# Editing a nanobody against an integrase domain

Our target is an integrase DNA-binding domain-containing protein from Neisseriaceae.

Target sequence: MPLNDRQIKNAKPAETGKKTKMFDGGGLYLEVTPAGGKVFRLKYRIDGKEKTFTIGKYPTISLVEARQAAENARCLLVSPPYFYIQPFVYK

Starting nanobody, numbered sequentially along the chain: QLQLVESGGGLVQAGGSLRLSCTASGSTFAMGWFRQGPGKEREFVASINILIGTTFYVDSVKGRFTISRDNAKNTLYLQMNSLKSEDTAVYYCAAFGSGYRLTFDHWGKGTRVTVSS

Structure prediction before any mutation:
Amino acid sequence: MPLNDRQIKNAKPAETGKKTKMFDGGGLYLEVTPAGGKVFRLKYRIDGKEKTFTIGKYPTISLVEARQAAENARCLLVSPPYFYIQPFVYK
Amino acid sequence: QLQLVESGGGLVQAGGSLRLSCTASGSTFAMGWFRQGPGKEREFVASINILIGTTFYVDSVKGRFTISRDNAKNTLYLQMNSLKSEDTAVYYCAAFGSGYRLTFDHWGKGTRVTVSS
């Protein structure tokens, strides 16, 4: 089940002292550290190996922004190389 | 905000080598190097996809320049070998940021490379 803002705002550290993960879907999750920090991460796979990318810290990064960042990352995983090497030139 | 700080530019003789560095203040999906020579438009030099590690180069630098990244230091490198006078330019570090566009939308201030004969 996807996350909502209420769940994220109210998320608390596990009493075990371990990090906890709250999944939004598609590999995106919120990690709650023992200290109470909340970080959006993306889980993905390369050549059968699982990898994790850090998107950013809640609330500096909102749920909407984390979802957009995860979608952009997924596009880079499947996009042809020329898609992201085109220069964006300032005038 | 993602910030990019370049270093390593300078004066070097033709045939020489130079290594540029770029430190990023946060996470990014892709990084690259662009350059702008005197009287020329800014052009792509090299890039790396941070997620999968693949690299890309403009044809004029293939075999001479190597892009790489130290994930632990969040630092991008450009090793430039066999430098030519045509490589004289301001070199800019660029990145995909948390801005949610699939393009280079974050830029450093640049570091100047001058190749003398």

Every structure and outcome here is a computed prediction, untested at the bench.

## 1. Position 29

We begin with F to V at position 29 of the nanobody. F29 rests against the target's F53, on a strand, and A69, N72, A73 and L76, on a helix.

Versus the incumbent, our best design so far, this mutant is probably the weaker binder. It cannot be placed reliably on the target, but valine may simply be too short to fill this largely hydrophobic patch.

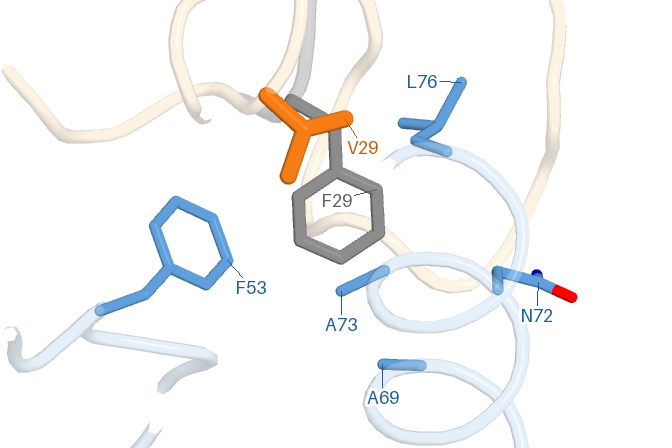
F to V at position 29, with the old side chain gray, the new one orange, and target residues F53, A69, N72, A73 and L76 blue. The close-ups each come from a single predicted structure, whose polar contacts are dashed; the text follows the consensus of the predictions, so the two can differ.

## 2. Positions 99, 100 and 103

Next come G to L at position 99, Y to L at position 100 and T to Y at position 103. G99 has no steady partner, and T103 grazes target F88. Y100 touches target A69, and its backbone hydrogen-bonds to N72.

Due to these edits, the predicted interaction is undermined. No dependable arrangement emerges, so the cause stays open.

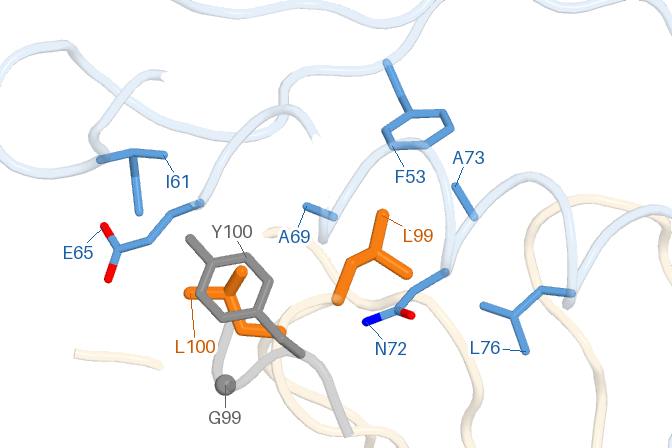
Y to L at position 100 and G to L at position 99, with target E65, A69 and N72.

## 3. Positions 29 and 101

Now take F to Y at position 29, with R to N at position 101. F29 spans the target's strand and helix, while R101 only brushes target N72.

Under these edits, the interface is expected to become much weaker. We get no trustworthy structure, though burying tyrosine's hydroxyl among hydrophobic residues could be costly.

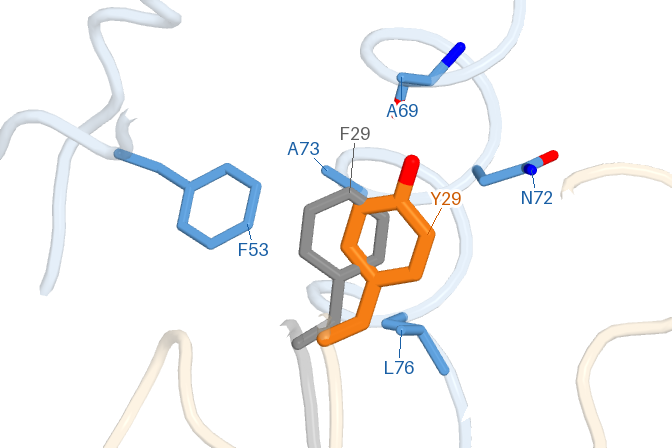
F to Y at position 29, with target F53, A73 and L76.

## 4. Positions 49, 56 and 100

Here we have N to S at position 49, F to H at position 56 and Y to V at position 100. N49 hydrogen-bonds to the target's Y84 and L76 backbone. F56 lies against target P81, Y84 and I85, and Y100 meets target A69 and N72.

Versus the incumbent, this is probably a far weaker binder. Its placement is uncertain; serine may lack the reach for those bonds, and histidine may be too polar for its neighbors.

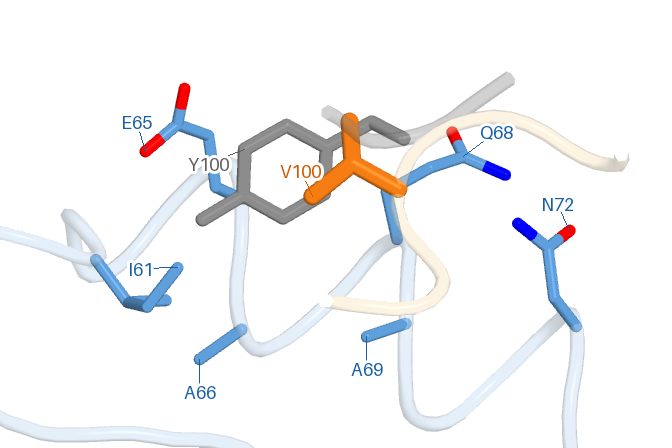
Y to V at position 100, with target Q68, A69 and N72.

## 5. Positions 29, 56 and 101

Consider F to S at position 29, F to W at position 56 and R to N at position 101. The two phenylalanines cover the patches around target F53 and Y84, respectively, and R101 skims target N72.

Due to this combination, the modelled interaction is badly undermined. No clear binding mode appears. Losing the hydrophobic bulk at 29 is a plausible cause, but we cannot separate the edits.

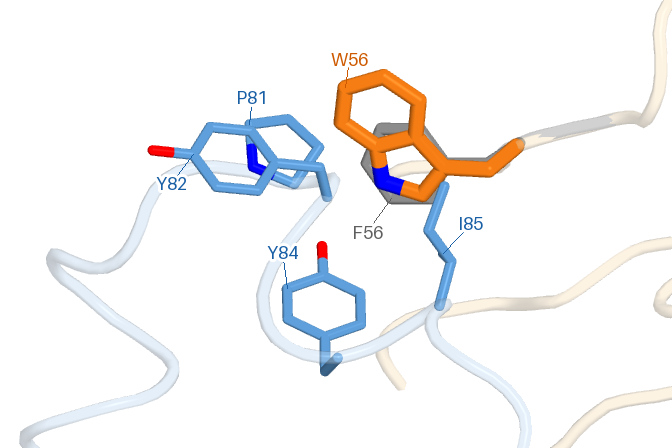
F to W at position 56, overlaid on the incumbent's pose, with target P81, Y84 and I85.

## 6. Positions 50, 51 and 100

This mutant carries I to L at position 50, L to V at position 51 and Y to F at position 100. I50 makes no lasting contact, and Y100 meets target A69 and N72. L51 nestles among the target's Y44, F53, A73, L76 and L77, its backbone hydrogen-bonded to Y44.

Under these edits, the computed interface becomes far weaker. The geometry is unresolved, but valine might leave that hollow underfilled.

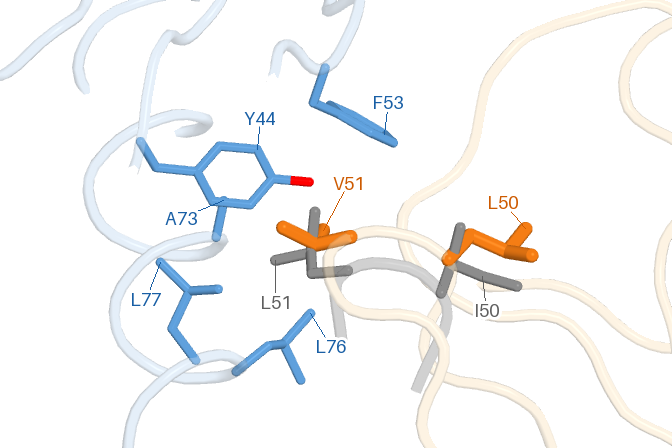
L to V at position 51 and I to L at position 50, with target Y44, F53 and L77.

## 7. Positions 51 and 100

What about L to W at position 51, with Y to T at position 100? Again, L51 fills the hollow beside target Y44, and Y100 lies along the target's helix.

Versus the incumbent, still our starting design, this mutant probably binds much more weakly. We have no reliable contacts to inspect, though tryptophan may be too large for the hollow.

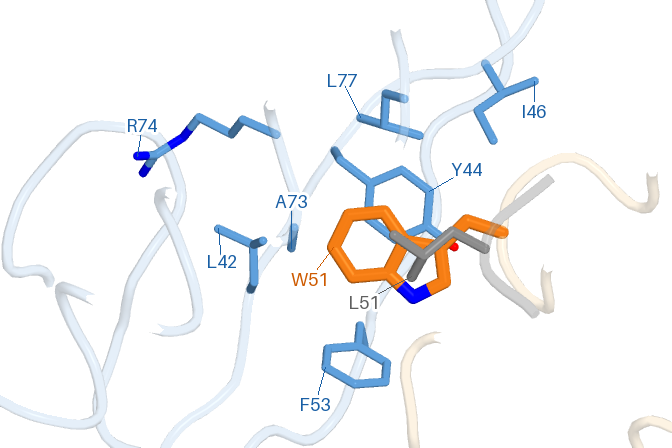
L to W at position 51, with target Y44, F53, A73 and L77.

## 8. Positions 52 and 100

Next are I to L at position 52 and Y to N at position 100. I52 leans on target I46, and Y100 on target A69, with its backbone bond to N72.

Due to this pair, the predicted interaction is greatly reinforced, and we carry both edits forward. L52 reaches target L77 as well as I46. N100 only grazes target N72, which now hydrogen-bonds to the backbone of binder G99. Binder N49 shifts its packing from target Y84 to L76, while binder L102 loses target N72 and F83. Perhaps the loop settles better without tyrosine, but either edit could be responsible.

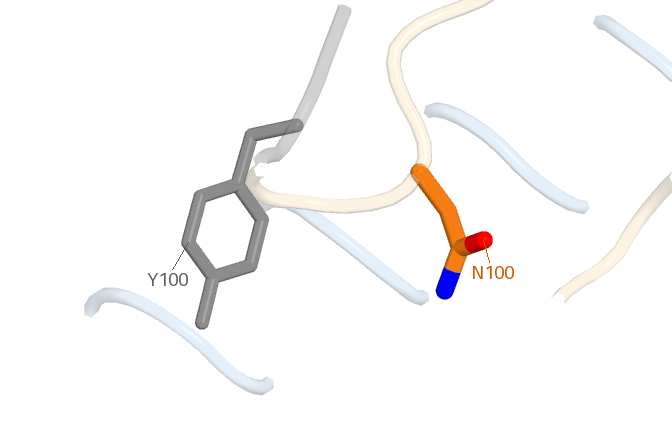
Y to N at position 100, with the old binder overlaid on the new pose and no target residue near enough to draw.

## 9. Positions 27, 29 and 52

Now we have S to Y at position 27, F to M at position 29 and L to N at position 52. S27 touches target F53, F29 covers its strand-and-helix patch, and L52 meets target I46 and L77.

Under these edits, the interface is expected to become stronger, giving us a new incumbent. Y27 rests on target T54, M29 keeps target F53, N72 and A73, and N52 keeps target I46. Binder L102 also regains target N72. Flexible methionine may fit better than a rigid ring, although this mutant alone cannot tell us.

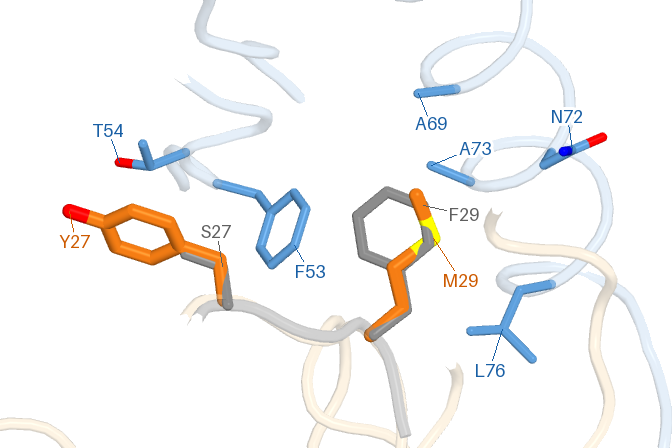
F to M at position 29 and S to Y at position 27, with target F53, T54, N72 and A73.

## 10. Positions 49, 99 and 104

Take N to W at position 49, G to H at position 99 and F to Y at position 104. In this incumbent, N49 contacts target L76, G99 just brushes target N72, and F104 meets target Y84 and F88.

Versus the incumbent, the mutant is probably far weaker at binding. It finds no convincing placement. All three side chains grow, so crowding is a reasonable guess.

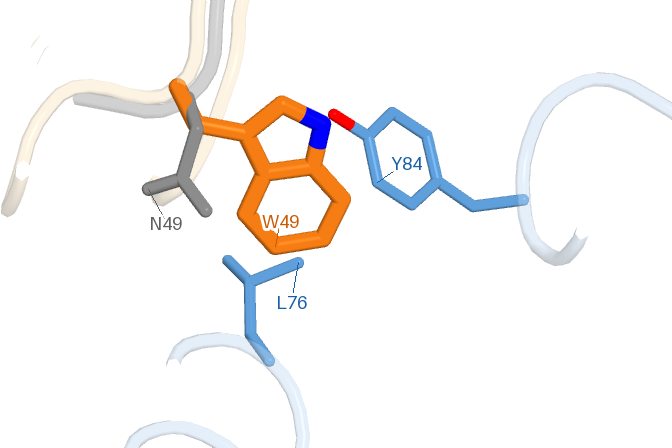
N to W at position 49, overlaid on the incumbent's pose, with target L76 and Y84.

## 11. Positions 51 and 100

Here are L to K at position 51 and N to S at position 100. L51 occupies its hollow, and the backbone of N100 now hydrogen-bonds to target N72.

Due to these edits, the computed interaction is severely undermined. Lacking a dependable structure, we can only suspect the cost of burying lysine's charge.

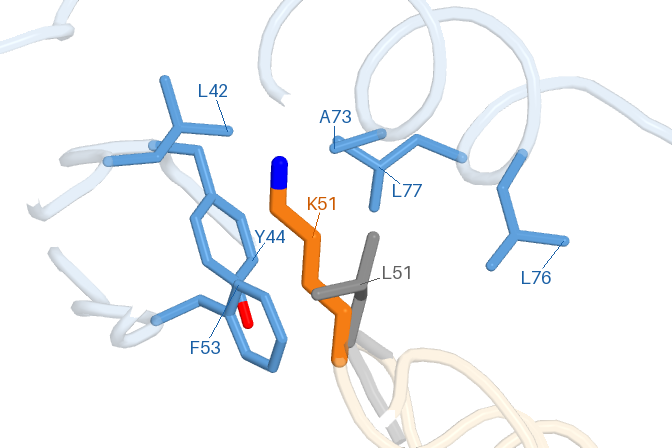
L to K at position 51, overlaid on the incumbent's pose, with target Y44, F53 and L76.

## 12. Positions 52 and 102

We turn to N to Y at position 52 and L to W at position 102. N52 touches target I46, and L102 lies against target N72, C75 and L76.

Under this pair, the predicted interface becomes much weaker. The new contacts are uncertain; either large ring might hold the surfaces apart.

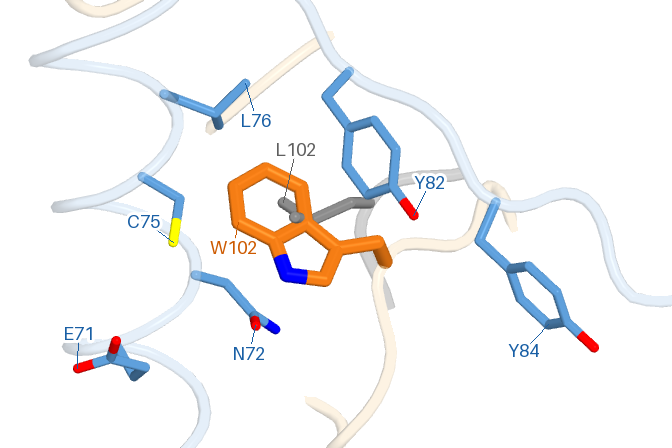
L to W at position 102, with target N72, C75 and L76.

## 13. Positions 29 and 52

Now try M to L at position 29 and N to R at position 52. M29 contacts target F53, N72 and A73, and N52 contacts target I46.

Versus the incumbent, this is probably the weaker binder. Yet L29 adds target L76, and R52 adds a hydrogen bond to the backbone of target L77. Binder Y27 and N49 also change partners. The contacts do not explain the loss, so notice that touching more need not help.

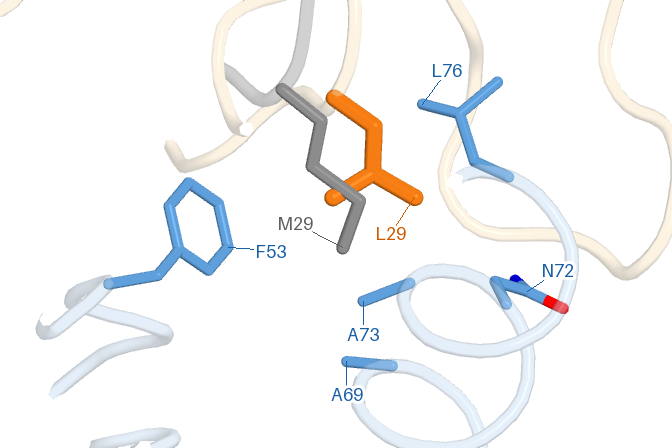
M to L at position 29, with target F53, N72, A73 and L76.

## 14. Position 29

What happens with M to F at position 29 alone? M29, remember, sits against target F53, N72 and A73.

Due to this reversal, the modelled interaction is undermined, so methionine stays. F29 adds target A69, but binder F34 and F104 both lose target F88. The ring may tilt the nanobody at the expense of those contacts.

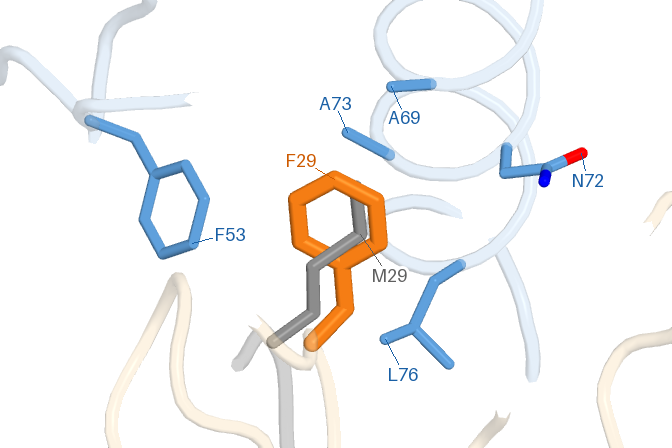
M to F at position 29, with target F53, A69, N72 and A73.

## 15. Position 99

Next is G to A at position 99. G99 makes only glancing contact with target N72.

Under this edit, the interface is expected to become stronger, and the mutant becomes the incumbent. The backbone of A99 hydrogen-bonds to target N72. Alanine is less flexible than glycine and may steady the loop for that bond.

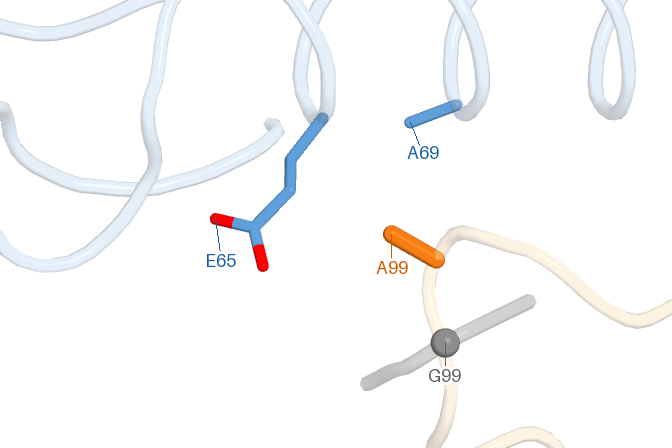
G to A at position 99, with target E65 and A69.

## 16. Position 99

Now take A to L at position 99, where A99 makes that backbone bond to target N72.

Versus the incumbent, this mutant probably binds about equally well, so we keep alanine. L99 preserves the bond, suggesting that the backbone matters more here than extra bulk.

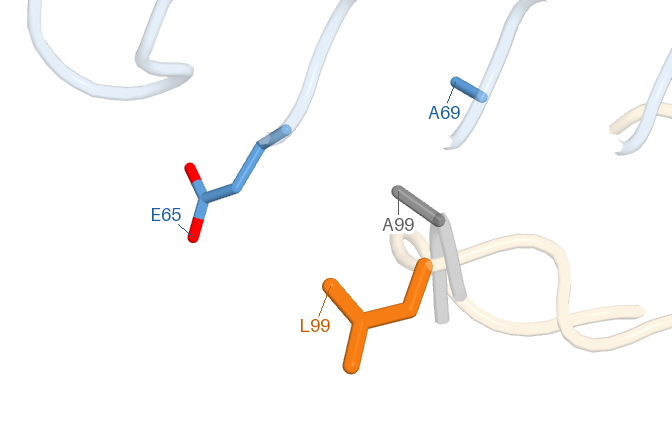
A to L at position 99, with target E65 and A69.

## What this target wants

Our best design is mutant 15, predicted to bind far better than the start, with a confidently modelled interface. It carries Y27, M29, N52, A99 and N100.

Final sequence: QLQLVESGGGLVQAGGSLRLSCTASGYTMAMGWFRQGPGKEREFVASINILNGTTFYVDSVKGRFTISRDNAKNTLYLQMNSLKSEDTAVYYCAAFGSANRLTFDHWGKGTRVTVSS

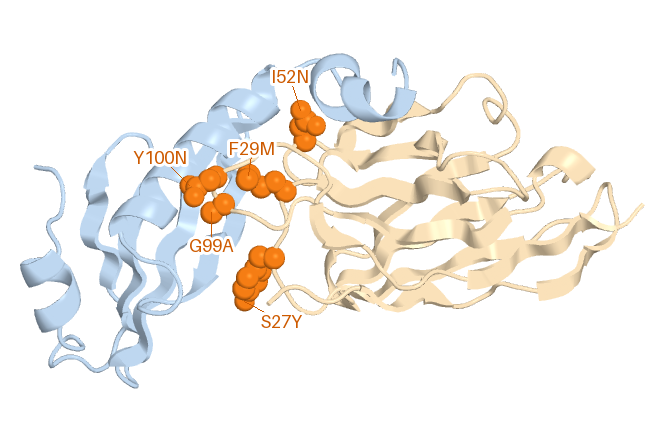
The final complex, with the target pale blue, the binder pale orange and side chains that differ from the start as orange spheres.

The predictions favor medium-sized hydrophobic side chains at the center: binder L51 in the hollow by target Y44, binder M29 between target F53 and the helix, and binder L102 by target C75 and L76. At 29, single edits rank methionine over phenylalanine and, in the starting design, phenylalanine over valine.

The favored design also covers the target's P81, Y84, I85, F88 and V89 with binder aromatics F34, F44, F56, F96, F104 and W107. It hydrogen-bonds to the target's L76 backbone through binder N49, and to target N72 through the backbone at 99, where alanine or leucine serves. Binder Y27, N52 and N100 arrive alongside other edits, so their individual worth is unknown.

The predictions caution against shrinking, enlarging or charging binder position 51, placing polar groups at 29, or putting tryptophan at 49 or 102, though each of these warnings rests on mutants with several edits.